The target is LS014 from Capripoxvirus.

Target sequence: MSSNSDLAFCYVLPNINEVTDGIVFIKDNIVYVKLINYGLEALVIDYVNINMDQMNNIKKTLVNKLINVQIIRMNKIKGYIDVKVYNNN

Starting nanobody, numbered sequentially along the chain: EVQLVESGGGVVQPGGSLRLSCAASGFSVNGNTMYWYRQAAGIERELIASILPIDIISYVDSVKGRFTISRDNSENTMYLQMNSLRAEDTGLYYCATDELRRERVVKVWGQGTLVTVSS

Here is the predicted structure of the unmutated complex.
Amino acid sequence: MSSNSDLAFCYVLPNINEVTDGIVFIKDNIVYVKLINYGLEALVIDYVNINMDQMNNIKKTLVNKLINVQIIRMNKIKGYIDVKVYNNN
Amino acid sequence: EVQLVESGGGVVQPGGSLRLSCAASGFSVNGNTMYWYRQAAGIERELIASILPIDIISYVDSVKGRFTISRDNSENTMYLQMNSLRAEDTGLYYCATDELRRERVVKVWGQGTLVTVSS
Repeated sequence: MSSNSDLAFCYVLPNINEVTDGIVFIKDNIVYVKLINYGLEALVIDYVNINMDQMNNIKKTLVNKLINVQIIRMNKIKGYIDVKVYNNN
Repeated sequence: EVQLVESGGGVVQPGGSLRLSCAASGFSVNGNTMYWYRQAAGIERELIASILPIDIISYVDSVKGRFTISRDNSENTMYLQMNSLRAEDTGLYYCATDELRRERVVKVWGQGTLVTVSS
């Protein structure tokens, strides 16, 4: 009788500089994306130093929207991912 | 290396218009936050306009409705369209962007372009 192999689920990490899709959300007045293909959350560094009018604009126009982002940096010890908005014009 | 060069400054009468340009090299204007500042004699630089990726724009109240920030990705250039200019708009105008260096974000400045509004 052949043995069954267990199906193991593990996080697949994105690569640095990879461009991928994320859905915008806000938590504690900080703008993040949920990376669709990875199930991971990332900080959008373009939106870390913004004023209230800009935050309100993001809430109105980008929250729950899909945007293209580029993986800039990961800290595997602290468990965070930083992305930038990607525009390939 | 990130570099910014402003141009388009000059002398104009009150009520007139000017368009400033900020040519960028070493990065894409479309994908990065860009700023316009101005500095009158004897005063600290004042942030007057910013544009974040996906066109999240902000202005200081004193220029709202008169100034318009924009960018042209094919020329890798940011603009400031200044209409209805007033004497108090006189000053040295700088563009700026943020650059990630090692473990900190630093602001990179252009050299500035002079705008003089006088009758």

All structures and outcomes described here are computed predictions, not laboratory measurements.

## Design 1: positions 53 and 99

With P53→V in CDR2 and E99→D in CDR3, the nanobody is predicted to bind far more weakly. Its P53 originally rests against target D46 and V85 and makes a backbone hydrogen bond to target Y47, while E99 has no consistent partner. The variant cannot be placed reliably on the target, so contacts cannot show which substitution is responsible. The starting nanobody remains the parent sequence.

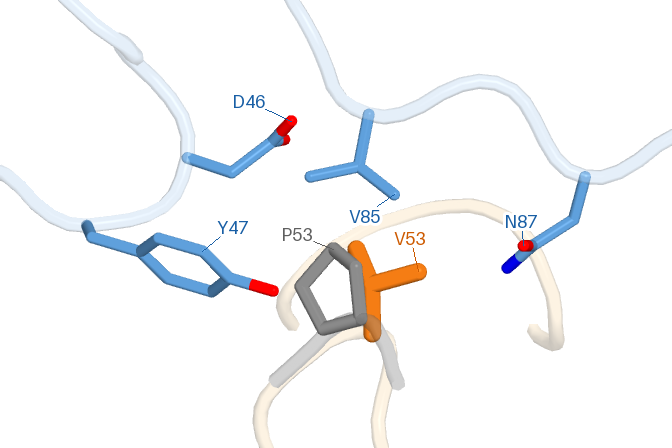
P53→V beside target D46, Y47, V85 and N87, with the old side chain gray, the new one orange and target residues blue. Dashes in these pictures mark polar contacts in a single prediction; a bond that most other predictions lack is treated as absent in the text.

## Design 2: positions 31 and 56

Combining G31→E in CDR1 with I56→Y in CDR2 has a strongly negative predicted effect. In the parent sequence, the G31 backbone hydrogen-bonds to target K84, and I56 lies along a target helix at Q54, N57 and I58. No dependable binding mode emerges for the variant. Either larger side chain might be hard to accommodate.

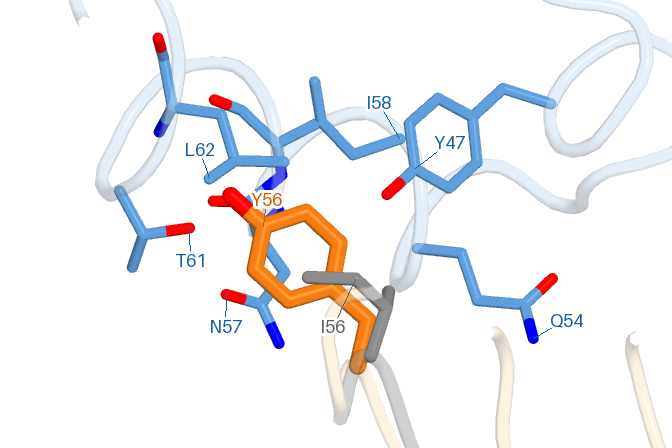
I56→Y, overlaid on the parent's pose, near target Q54, N57, I58 and L62.

## Design 3: positions 32 and 50

N32→T and S50→T together are predicted to impair binding. The binder's N32 hydrogen-bonds to target K84, and its S50 to target Q54. Threonine can also form hydrogen bonds, but its branched shape may not suit one of these sites. The variant's placement is too uncertain to tell.

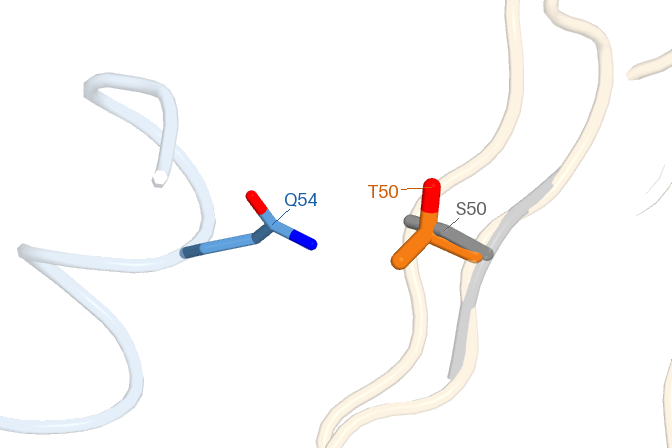
S50→T next to target Q54.

## Design 4: positions 53 and 54

The design carrying P53→V and I54→L is predicted to bind more tightly. Valine preserves proline's contacts with target D46, Y47 and V85, while leucine stays against target L62 and V85 but leaves I67.

Elsewhere, binder T33 and Y35 gain hydrogen bonds to the target backbone at D46 and N49, and binder L52 reaches target I58. Binder I56 and S58 lose contact with target Q54, and S58 also loses its bond to target N51. The pair may let the nanobody settle differently against the surface. This design becomes the parent sequence.

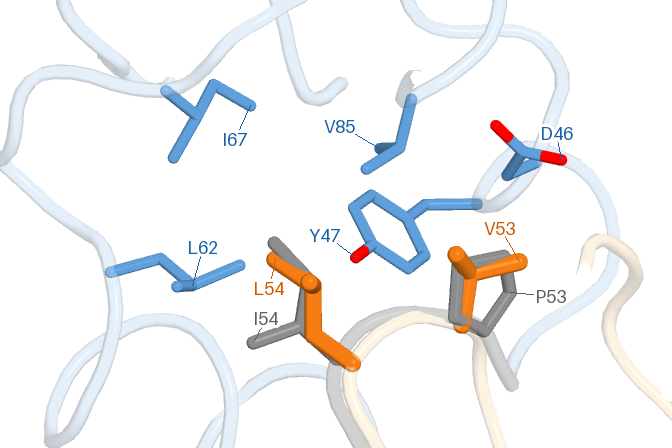
P53→V and I54→L among target D46, Y47, L62, I67 and V85.

## Design 5: position 57

I57→Q is predicted to impair binding severely. The binder's isoleucine only grazes target N57, whereas the glutamine variant makes a backbone hydrogen bond to it. The contacts do not explain the loss, and they show that an added hydrogen bond is no guarantee of improvement.

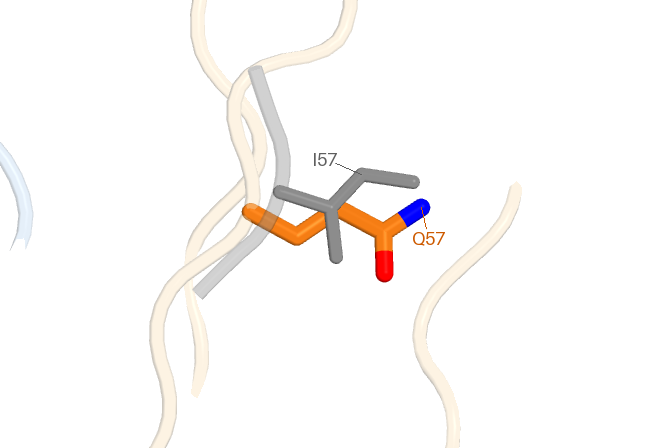
I57→Q, with no target residue near enough to be drawn.

## Design 6: position 31

For G31→P, the predicted effect is negative. Proline meets target N87 but gives up glycine's backbone hydrogen bond to target K84. Bonds from binder T33 to target D46 and from binder R101 to target R73 also disappear. Proline has no backbone NH and restricts loop geometry, either of which could disturb CDR1.

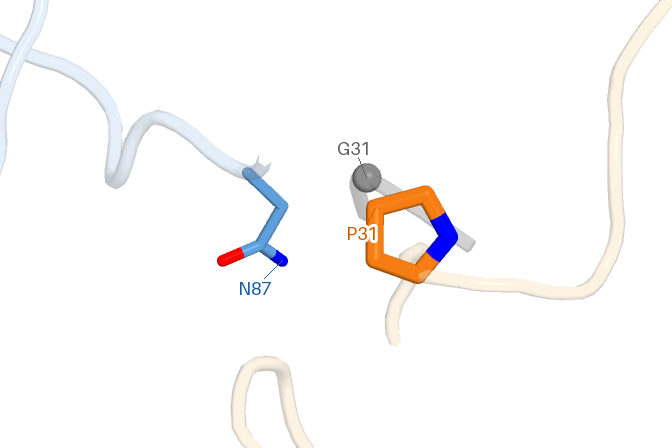
G31→P beside target N87.

## Design 7: positions 53 and 103

With V53→N and E103→W, the nanobody is predicted to bind much more weakly. Asparagine keeps valine's contacts and adds hydrogen bonds to target D46 and the backbone of target V85. Position 103 stays at the fringe, near target R73. Meanwhile, binder L52 and D98 lose their packing against target I50 and N49, respectively. Burying a polar amide may cost more than its bonds return, although the tryptophan could also contribute.

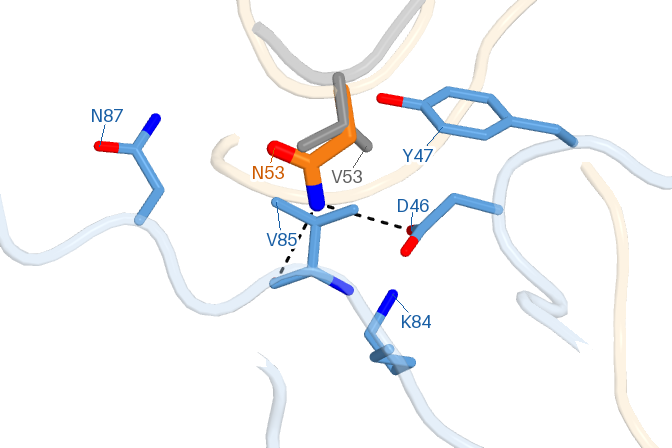
V53→N near target D46, Y47 and V85.

## Design 8: positions 56 and 100

I56→F and L100→F are together predicted to improve binding. F56 retains isoleucine's contacts with target N57 and L62, adds target Y47 and I58, and makes a backbone hydrogen bond to target Q54. In CDR3, F100 stays on target I45 and exchanges target R73 for K84.

Binder S58 regains target N51 and Q54, while binder T33 and Y35 lose their bonds to the target backbone. Broader nonpolar packing may explain the gain, but this design does not separate the two rings. Both are carried into the new parent sequence.

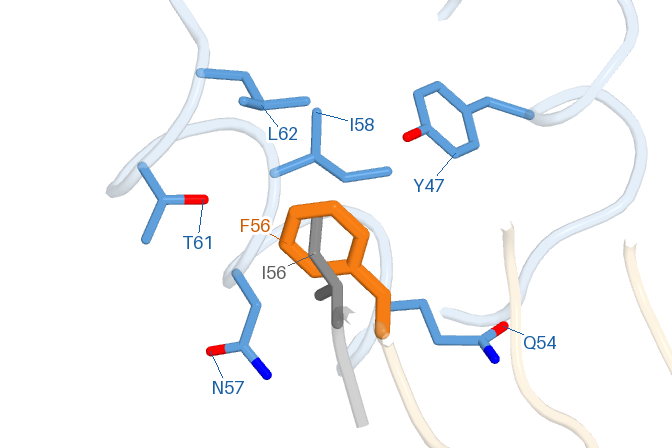
I56→F among target Y47, Q54, N57, I58 and L62.

## Design 9: positions 31 and 52

The predicted effect of G31→H with L52→V is negative. Histidine keeps the backbone bond to target K84 and adds packing and a hydrogen bond at target N87. The shorter V52, however, touches only target Y47, where leucine also reaches target I50 and Q54. Binder L54 loses target N87 as well. The lost packing may outweigh what histidine adds.

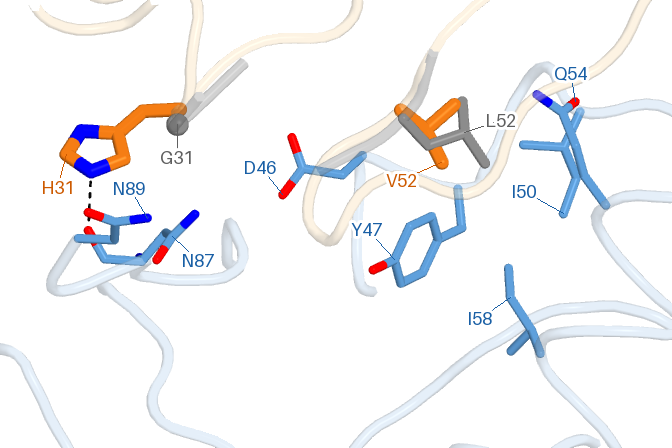
G31→H and L52→V with target Y47, I50, Q54 and N87.

## Design 10: position 33

T33→N is predicted to bind more tightly. In the parent sequence, threonine only brushes target D46. Asparagine hydrogen-bonds to that residue's backbone, and binder V53 gains packing against target Y47. The amide's longer reach probably lets it make a bond that threonine cannot maintain here. N33 joins the parent sequence.

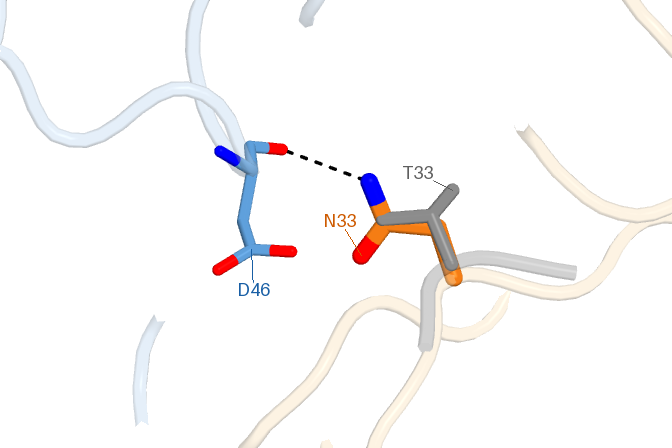
T33→N next to target D46.

## Design 11: positions 52 and 56

Pairing L52→I with F56→S is predicted to impair binding greatly. The parent's L52 and F56 together cover target Y47, I50 and the helix face from Q54 to L62. The variant has no reliable modelled position. Replacing a large ring with a small hydroxyl group plausibly removes much of that cover, though isoleucine may share the blame.

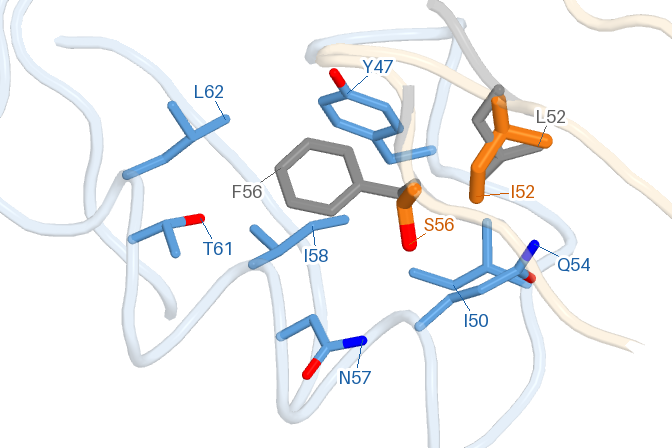
L52→I and F56→S, overlaid on the parent's pose, near target Y47, I50, I58 and L62.

## Design 12: positions 50 and 52

S50→G with L52→I has a large negative predicted effect. Isoleucine touches the same target residues as leucine, but glycine lacks the hydroxyl and loses the hydrogen bond to target Q54. Binder F56 gains target T61 while losing target Y47 and its own bond to Q54, and the salt bridge from binder K64 to target D53 breaks. S50 may help hold CDR2 against the helix, although it is not changed alone.

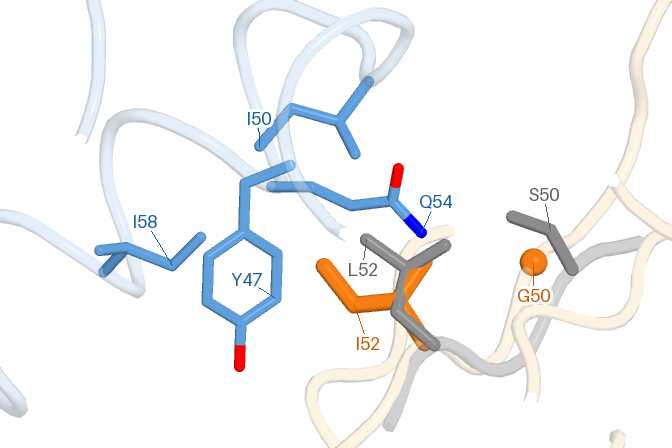
S50→G and L52→I beside target Y47, I50, Q54 and I58.

## Design 13: positions 53 and 100

The design with V53→K and F100→W is predicted to bind far more weakly. Lysine forms a salt bridge with target D46 and a hydrogen bond to the backbone of target V85, but no longer packs against target Y47. Tryptophan keeps target I45 and trades K84 for R73. Binder G31 and N32 lose their bonds to target K84, as does binder R101 to target R73. The bulkier residues may displace neighboring loops at a cost the charge pair cannot repay.

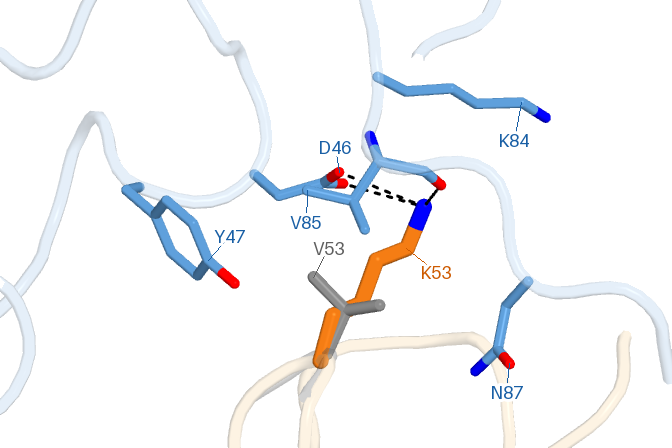
V53→K among target D46, Y47, K84 and V85.

## Design 14: positions 52 and 54

L52→Q and L54→Q are predicted to impair binding sharply. The binder's L52 sits against target Y47, I50 and Q54, and its L54 against target L62 and V85. The variant yields no trustworthy complex. These surfaces are largely nonpolar, so they probably offer glutamine little in exchange for the water it must shed.

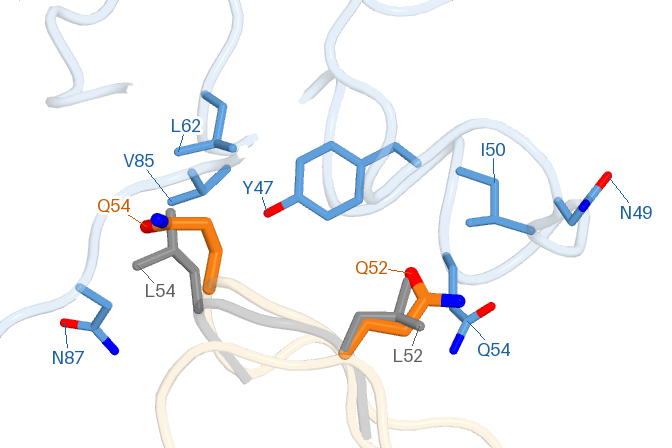
L52→Q and L54→Q, overlaid on the parent's pose, near target Y47, I50, L62 and V85.

## Design 15: position 52

On its own, L52→F is predicted to bind more weakly. The ring keeps target Y47 and I50 but contacts target N49 in place of Q54, which binder F56 now packs against. Since the residue remains hydrophobic, the loss suggests that shape matters here, with leucine fitting better than a flat ring.

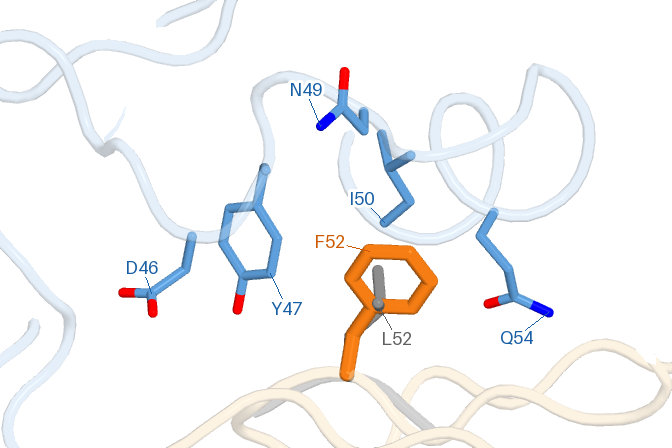
L52→F beside target Y47, N49, I50 and Q54.

## Design 16: positions 52 and 100

L52→V with F100→I leaves predicted binding about the same. Valine loses target Q54, and neighboring binder V53 loses its packing against target Y47. I100 keeps target I45 and K84 and adds I72, while binder R102 and V105 gain contacts with target R73 and I45. Gains in CDR3 may offset losses in CDR2. The parent sequence is retained.

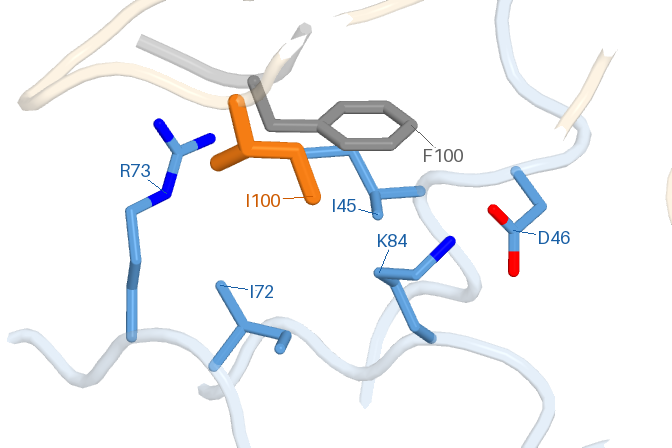
F100→I near target I45, I72, R73 and K84.

## Design 17: positions 53 and 54

For V53→I with L54→I, the predicted effect is strongly negative. I53 keeps valine's contacts and adds target N87, whereas I54 holds target V85 but loses L62. These modest contact changes hardly explain so large a drop. One possibility is that adjacent isoleucines, both bulky near the backbone, crowd the loop.

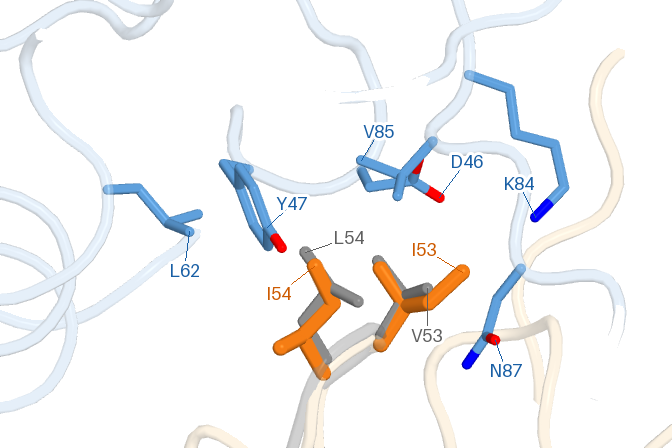
V53→I and L54→I among target D46, Y47, L62, V85 and N87.

## Design 18: positions 56 and 58

F56→Y and S58→F have a roughly neutral predicted effect. Tyrosine keeps target I58 and L62 and gains T61, but leaves Y47, Q54 and N57. F58 gives up serine's hydrogen bond to target N51 and lies across target D53, Q54 and N57. Binder L54 loses target L62, and binder K64 loses its salt bridge to target D53. The contacts seem redistributed without net benefit, and neither substitution is kept.

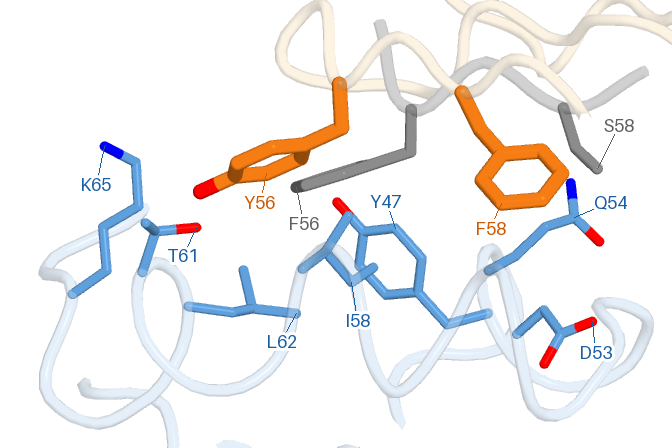
F56→Y and S58→F with target Y47, D53, Q54, I58, T61 and L62.

## Design 19: position 56

F56→I is predicted to improve binding. Isoleucine keeps target N57, I58 and L62 while giving up Y47 and the backbone bond to Q54. Binder L54 now reaches target I67, and binder I57 and S58 hydrogen-bond to target N57. In exchange, binder G31 and N32 lose their bonds to target K84, and binder L52 leaves target I50.

The smaller side chain may let CDR2 sit more snugly against the helix, and it is carried forward. Because it restores the starting residue, it also suggests that L100→F supplies the benefit in design 8, although position 33 has changed in between.

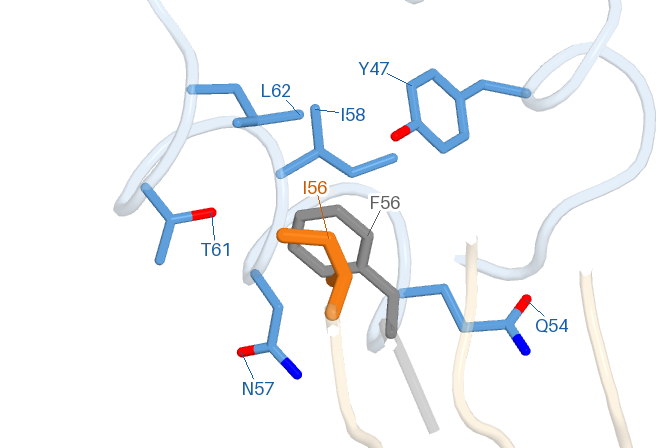
F56→I among target Y47, Q54, N57, I58 and L62.

## The resulting nanobody

Design 19 is the best of the series and is predicted to bind far more tightly than the starting nanobody. It differs from the start by T33→N, P53→V, I54→L and L100→F, and its interface is modelled with confidence.

Final sequence: EVQLVESGGGVVQPGGSLRLSCAASGFSVNGNNMYWYRQAAGIERELIASILVLDIISYVDSVKGRFTISRDNSENTMYLQMNSLRAEDTGLYYCATDEFRRERVVKVWGQGTLVTVSS

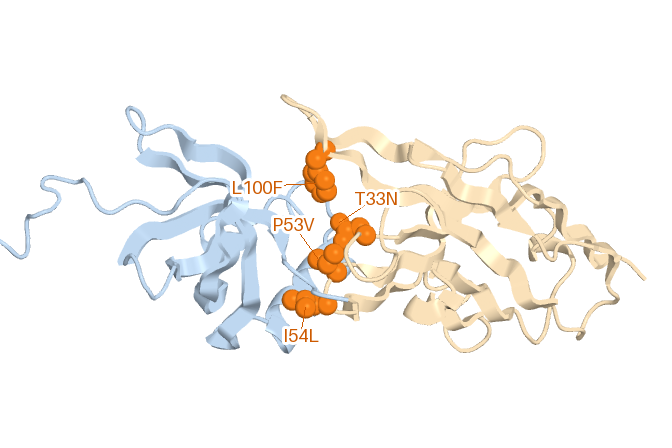
The final complex, with the target pale blue, the binder pale orange and side chains that differ from the start as orange spheres.

## What LS014 wants from a binder

The predictions favor a CDR2 built around medium-sized aliphatic side chains. Binder L52 lies against target Y47 and Q54, and V53 against target D46, Y47 and V85, with a backbone hydrogen bond to Y47. Binder L54 covers target L62, I67 and V85, while I56 follows the target helix at N57, I58 and L62. In CDR3, a hydrophobic residue at position 100 meets target I45 and K84. The best design has phenylalanine there, though isoleucine may also serve.

Around this core, the predictions favor short polar side chains: binder N33 for the backbone of target D46, S50 for target Q54, and S58 for target N57. The binder backbone adds hydrogen bonds from N30 to target N87 and from I57 to target N57.

Single substitutions argue against proline at binder position 31, phenylalanine at 52 and glutamine at 57, and they favor isoleucine over phenylalanine at 56. Paired substitutions warn, less directly, against polar or charged residues in the CDR2 core, isoleucines at both 53 and 54, and replacing S50. Extra hydrogen bonds and salt bridges often accompany weaker predicted binding here, so they are best added only where they leave the nonpolar fit intact.